A nanobody on the helical face of the USP8 dimerisation domain

The surface covered by this nanobody was a helical face of a USP8 dimerisation domain-containing protein from jawed vertebrates, where aliphatic and aromatic side chains lay among charged ones. All structures and effects described here were computational: each verdict came from a predicted complex, not from an assay.

Target sequence: MGDPSDVSLTPEERVRALTKKGSSVEVSDDVPPRRYFRSGMELIRMAHVYTEEGNIEHAFILYNKYITLFIEKLPKHREYKTANIPEKKDTLKKLKDIAFPQAEILKKALLKRFELEYSNYLLKKKEEEEALVQEQSRQRALDAERVRVADMLRRQREQEQFSAFEEMIRRQDLEKERHKVLLEFATPSDLCMYMCVADKKCLHSDPCDRSKAVWRA

Starting nanobody: QVQLVESGGGLVQAGGSLRLSCAVSGRIGSYGWMGWFRQAPGKEREFVATIFKFLGTTLYADSVKGRFTISRDTAKNMVFLQMNSLKIEDTALYYCAVRESLDTGDLADEDKYDYWGQGTQVTVSS

This is the structural model for those sequences.
Amino acid sequence: MGDPSDVSLTPEERVRALTKKGSSVEVSDDVPPRRYFRSGMELIRMAHVYTEEGNIEHAFILYNKYITLFIEKLPKHREYKTANIPEKKDTLKKLKDIAFPQAEILKKALLKRFELEYSNYLLKKKEEEEALVQEQSRQRALDAERVRVADMLRRQREQEQFSAFEEMIRRQDLEKERHKVLLEFATPSDLCMYMCVADKKCLHSDPCDRSKAVWRA
Amino acid sequence: QVQLVESGGGLVQAGGSLRLSCAVSGRIGSYGWMGWFRQAPGKEREFVATIFKFLGTTLYADSVKGRFTISRDTAKNMVFLQMNSLKIEDTALYYCAVRESLDTGDLADEDKYDYWGQGTQVTVSS
């Protein structure tokens, strides 16, 4: 059962919910059927008051209670057909001249109001969906930028590593050329000096040691 | 002026189903009852079912209760009769009728119905 105040329901669903609230009238076979005619007079009086106050939801409910009472519920009362009820004729006139016409007018007014509320609900929901999509798009763009920056930093580290590797190779080649030249033209003292540098700590006073002079580093 | 046009009649085997429709043209108030009557050959016309336009309250003849369902579409001013578990005895000319009287006494009384259709034939074969 829908809540008639729920703006997410269609206008037709909301009116059906209000109509069902009006259908909740009870009639007891233990109460003389004539007594319900006084209750009916109060229902229609109150429905008129709510109409004048602009409370069309309550007015519609009360007119529907009046209609339900006299059209659906009371005719099923055990004593209804046999009881002398002079109020019947006046009540049938009020149904025709007041209750049904007013219920139709109020139903139209409620549908018009509910259409506006439903349209506003749909617009608000669309705005929320658009905002969510926009935030998701913004987040994806931020994530893509983060990935692009990470890739750039990784490429920079790889380039630095490659450059370092190239420098290492260049230094190894220069070392090989230096050793080749020294071996080709070396004197005994030059070999001793070279061996001291290769040994790294040639601090001895060995007979070869006059060639211990540290050549330029 | 109110005019009633029935449709959906035809030939059907016993135990089968058929759905009658009645289109109501013209203006009727929300306090009307829309009903179905039927007349078998050589017999008096008899009440089948009626529905209150505004609230959807229904009344059925005992002979069809549980097998037939009356319904309405208030937006299109239509009334329907779903007939299930059809019997040979259901063979008849089916009439749509509208009652605008607010007096709810004897809803089965055909004399209280103000407007009538031309009828649609339903024939149930063995």

Both chains were numbered sequentially, without an antibody numbering scheme. At the outset, the binder's CDR1 placed Ser30 against target Glu104 and Tyr31 against Phe100. From CDR2, Phe52, Phe54 and Leu55 covered a largely hydrophobic patch around target Ile67, Ile71 and Phe100, while Thr57 met Glu72. From CDR3, Leu102 reached target Leu95, Lys96 and Phe100, and Thr104 touched Ile71. Each step altered the binder and was compared with the baseline, the best design up to that point.

The first step combined F54V and T57D in CDR2, and it ranked lower than the starting design. Phe54 had lain against target Ile67, Phe100, Ala103 and Glu104, but the variant could not be placed reliably. Valine offered less surface, and aspartate may have been repelled by target Glu72, although the two effects could not be separated.

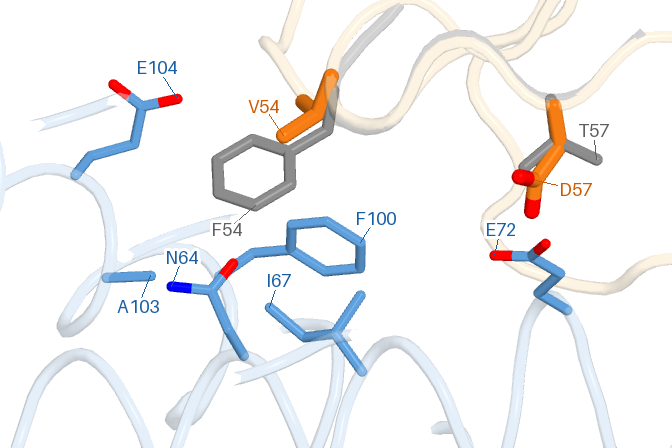
F54V and T57D overlaid on the baseline near target Ile67, Glu72, Phe100 and Glu104, with old side chains gray, new ones orange and target residues blue. Throughout, dashed lines are the polar contacts of just the one model drawn; some don't hold up in repeat predictions, and the text doesn't count them.

G29F and Y31G, made together in CDR1, were predicted to be very helpful and became the baseline. Phe29 reached target Lys96 and Phe100, where glycine had made no lasting contact, while Gly31 only grazed the Phe100 ring that tyrosine had covered. Binder Phe52 also gained target Ile67. Either the new ring or the removal of the old one could have been responsible.

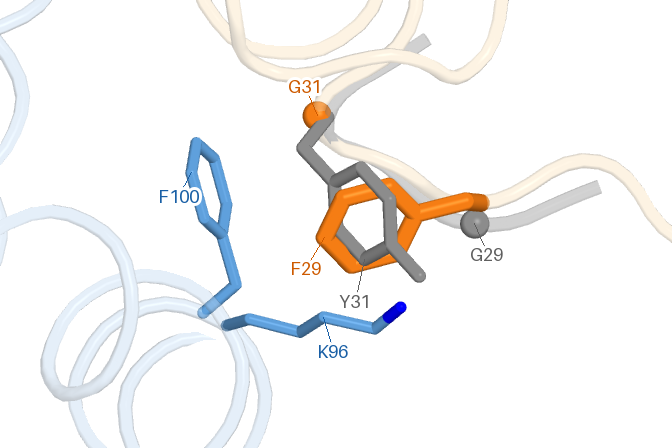
G29F and Y31G beside target Lys96 and Phe100.

Pairing F29Y with T104Y ranked far lower. No dependable pose emerged to show what became of the contacts of Phe29 with target Lys96 and Phe100, or of Thr104 with Ile71. The added hydroxyl at 29 or the added bulk at 104 may have fitted poorly.

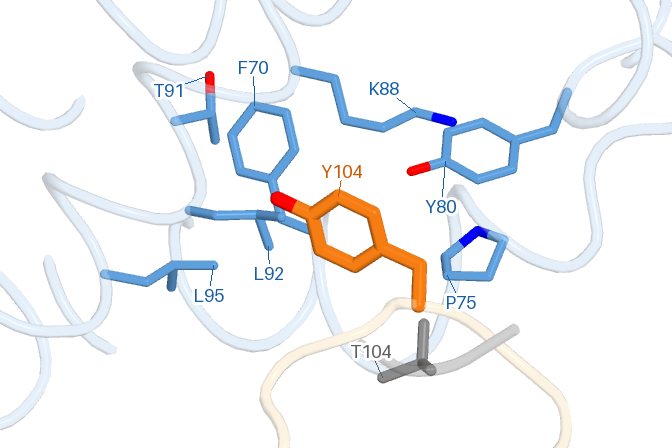
T104Y among target Phe70, Pro75, Tyr80, Leu92 and Leu95.

The replacement S30L in CDR1 was predicted to be very harmful. Leucine still touched target Glu104 but lost the hydrogen bond that serine had made. This suggested that the carboxylate needed a polar partner more than a hydrocarbon neighbor.

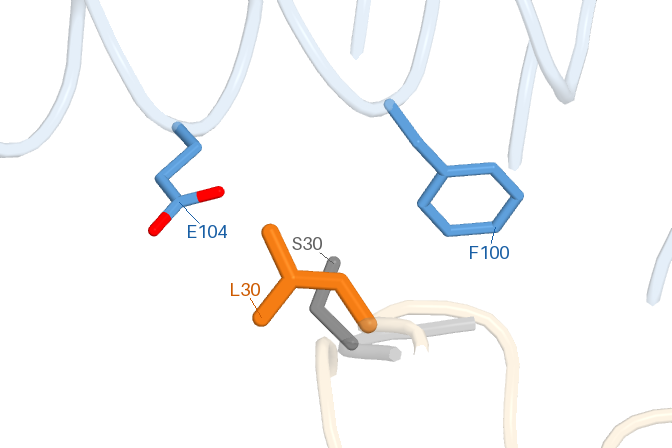
S30L beside target Phe100 and Glu104.

With F29G and F52Y together, the design ranked far lower, and its placement was uncertain. Glycine removed the ring that had met target Lys96 and Phe100. Tyrosine added a hydroxyl where Phe52 had faced Ile67, Ile71 and Phe100, a setting that might have buried it without a partner. Neither could be blamed alone.

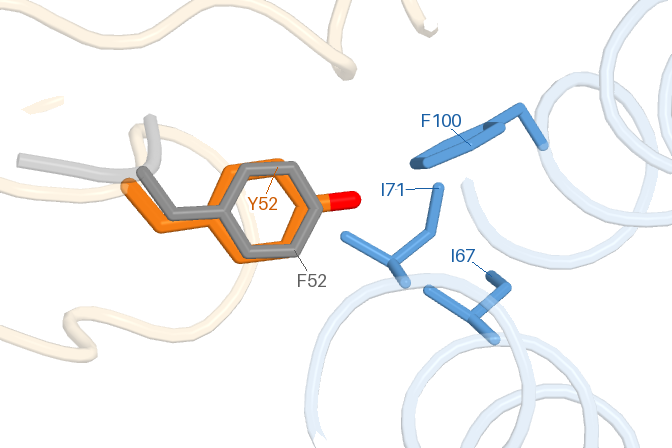
F52Y near target Ile67, Ile71 and Phe100.

The next step, F52H, ranked higher and was carried forward. Histidine kept target Phe100 but gave up Ile67 and Ile71. Binder Leu55 picked up both isoleucines, and Phe54 gained target Asn64. The smaller ring may have let the rest of CDR2 settle more closely against the helices.

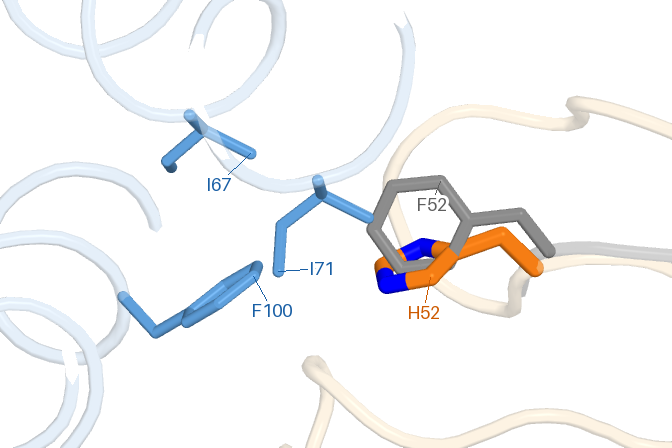
F52H near target Ile67, Ile71 and Phe100.

G32A and F54W were jointly predicted to be helpful, and both entered the baseline. Position 32 made no steady contact as glycine or alanine. Trp54 retained target Ile67, Phe100, Ala103 and Glu104, extended to Phe60 and Lys107, and formed a hydrogen bond with Asn64. Indole, a broad ring with an NH donor, plausibly suited this mixed surface, though alanine might have contributed by stiffening CDR1.

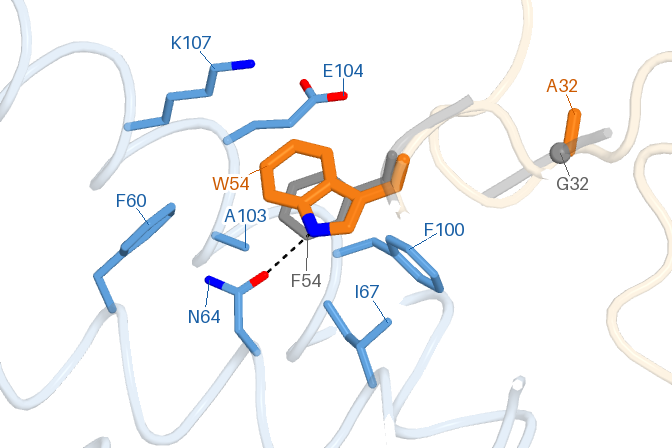
F54W and G32A with target Phe60, Asn64, Ile67, Phe100 and Lys107.

F29T ranked higher and was also retained. Phenylalanine's contacts with target Lys96 and Phe100 disappeared, and threonine made no stable ones of its own. The contacts did not explain the gain, but a ring at 29 was evidently dispensable in this background.

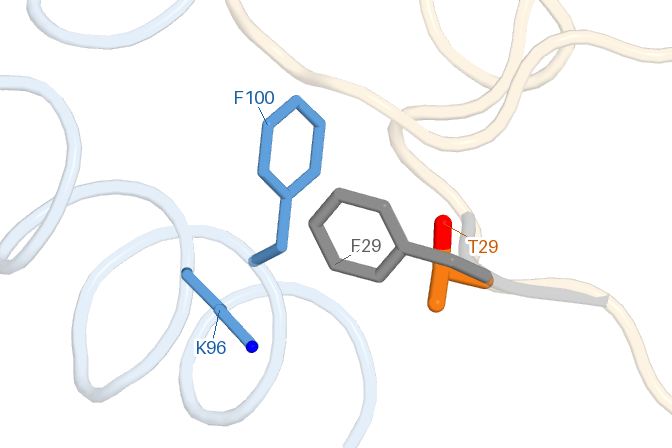
F29T near target Lys96 and Phe100.

In CDR3, L102Q was predicted to be strongly harmful. Leucine had nestled against target Leu95, Lys96 and Phe100. The variant bound in a different modelled orientation, with Gln102 making a backbone hydrogen bond to target Arg148. A polar amide was probably a poor substitute for leucine as a hydrophobic anchor.

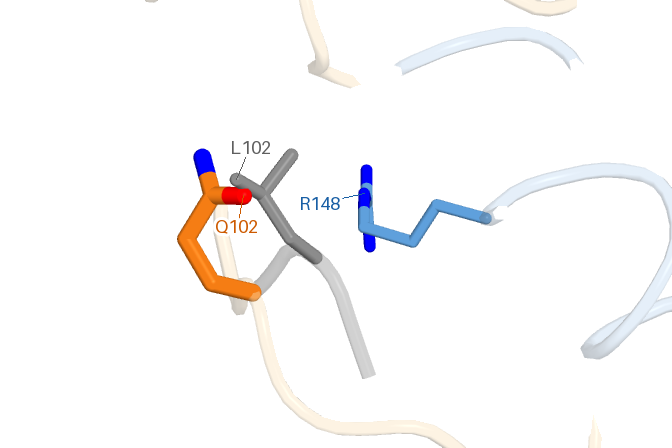
L102Q with target Arg148, the two binders superimposed.

The step S30Y ranked far below the baseline. Like leucine before it, tyrosine touched target Glu104 without forming serine's hydrogen bond. A hydroxyl was apparently not enough when a long, rigid side chain carried it beyond the right position.

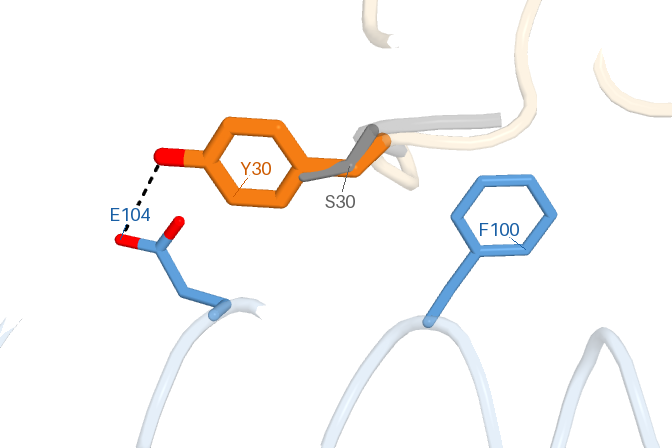
S30Y beside target Phe100 and Glu104.

L55S in CDR2 was predicted to be very harmful. Leucine had covered target Ile67, Thr68 and Ile71, whereas serine held no persistent contact. It was probably too short and too polar to cover this nonpolar patch.

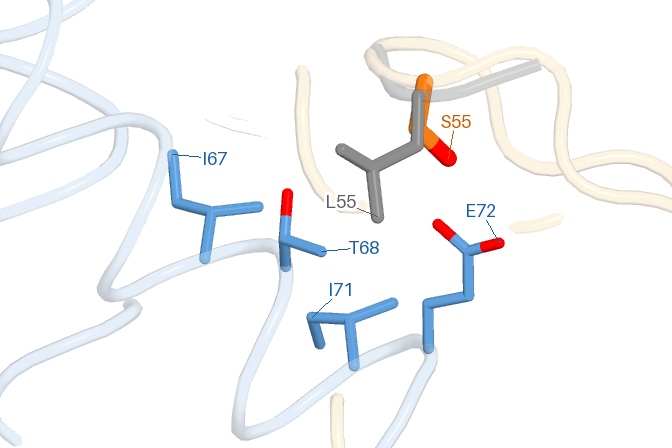
L55S near target Ile67, Thr68, Ile71 and Glu72.

Introducing G31P into CDR1 left the design ranked much lower. Glycine had only brushed target Phe100; proline lay against Glu145, with the nanobody in another pose. Its ring may have forbidden a backbone shape that glycine allowed, or crowded the original site.

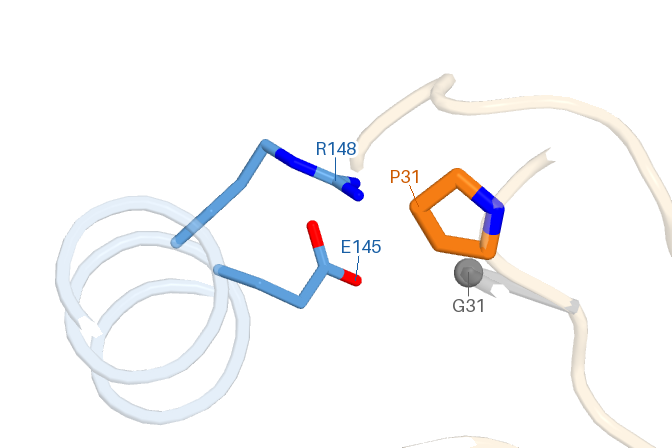
G31P with target Glu145 and Arg148, the two binders superimposed.

S30L combined with T57Y ranked far lower. Leu30 touched target Phe100 and Glu104 but again lacked the hydrogen bond. Tyr57 stayed against target Glu72 but exchanged the hydrogen bond that Thr57 had by then formed there for one with Lys76. Since S30L alone had been very harmful in an earlier baseline, the effect of tyrosine remained unresolved.

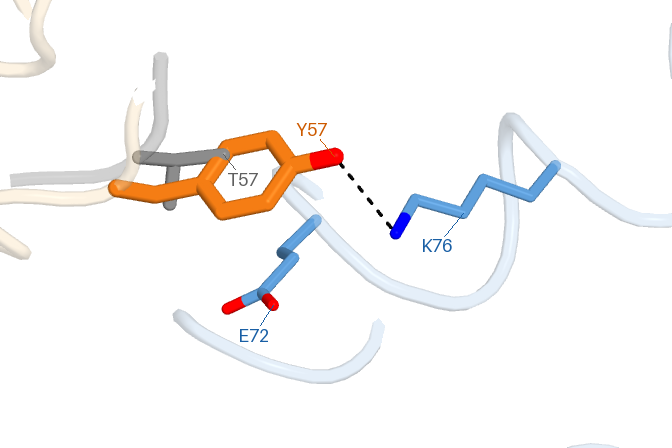
T57Y beside target Glu72 and Lys76.

The replacement L55M was predicted to be harmful. Methionine kept leucine's contacts with target Ile67, Thr68 and Ile71 and added Glu72, but binder Thr57 lost its hydrogen bond to that glutamate. The longer chain may have disturbed the neighboring polar pair.

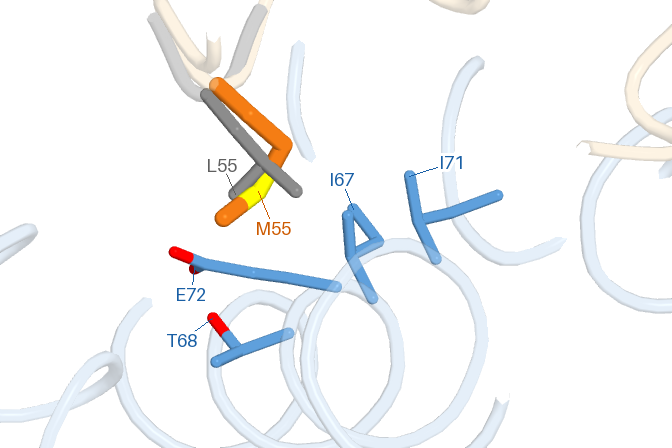
L55M near target Ile67, Thr68, Ile71 and Glu72.

The best design overall was the baseline established by F29T. It carried G29T, Y31G, G32A, F52H and F54W, ranked far higher than the start, and had a confidently predicted interface.

Final nanobody: QVQLVESGGGLVQAGGSLRLSCAVSGRITSGAWMGWFRQAPGKEREFVATIHKWLGTTLYADSVKGRFTISRDTAKNMVFLQMNSLKIEDTALYYCAVRESLDTGDLADEDKYDYWGQGTQVTVSS

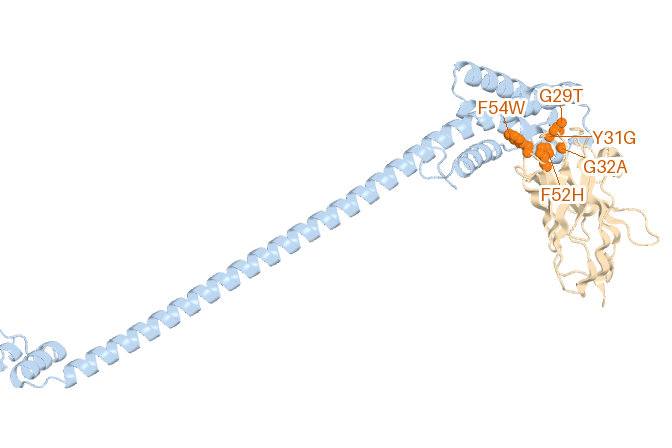
The whole final complex, with the target pale blue, the binder pale orange and side chains differing from the start as orange spheres.

For this target, the predictions favored a hydrophobic center bordered by short hydrogen-bonding side chains. Binder Leu55 covered target Ile67 and Ile71, and Leu102 covered Leu95 and Phe100. Position 54 carried a broad aromatic, with tryptophan also hydrogen bonding to target Asn64, while the compact histidine at 52 met Ile71 and Phe100 in the final model. At the margins, binder Ser30 and Thr57 paired with target Glu104 and Glu72, respectively, and Thr104 rested against Ile71 and Pro75. The predictions disfavored bulk at binder position 30, proline at 31, polar residues at 55 or 102, and a longer chain at 55. Keeping the peripheral hydrogen bonds appeared to matter more than simply touching more of the target.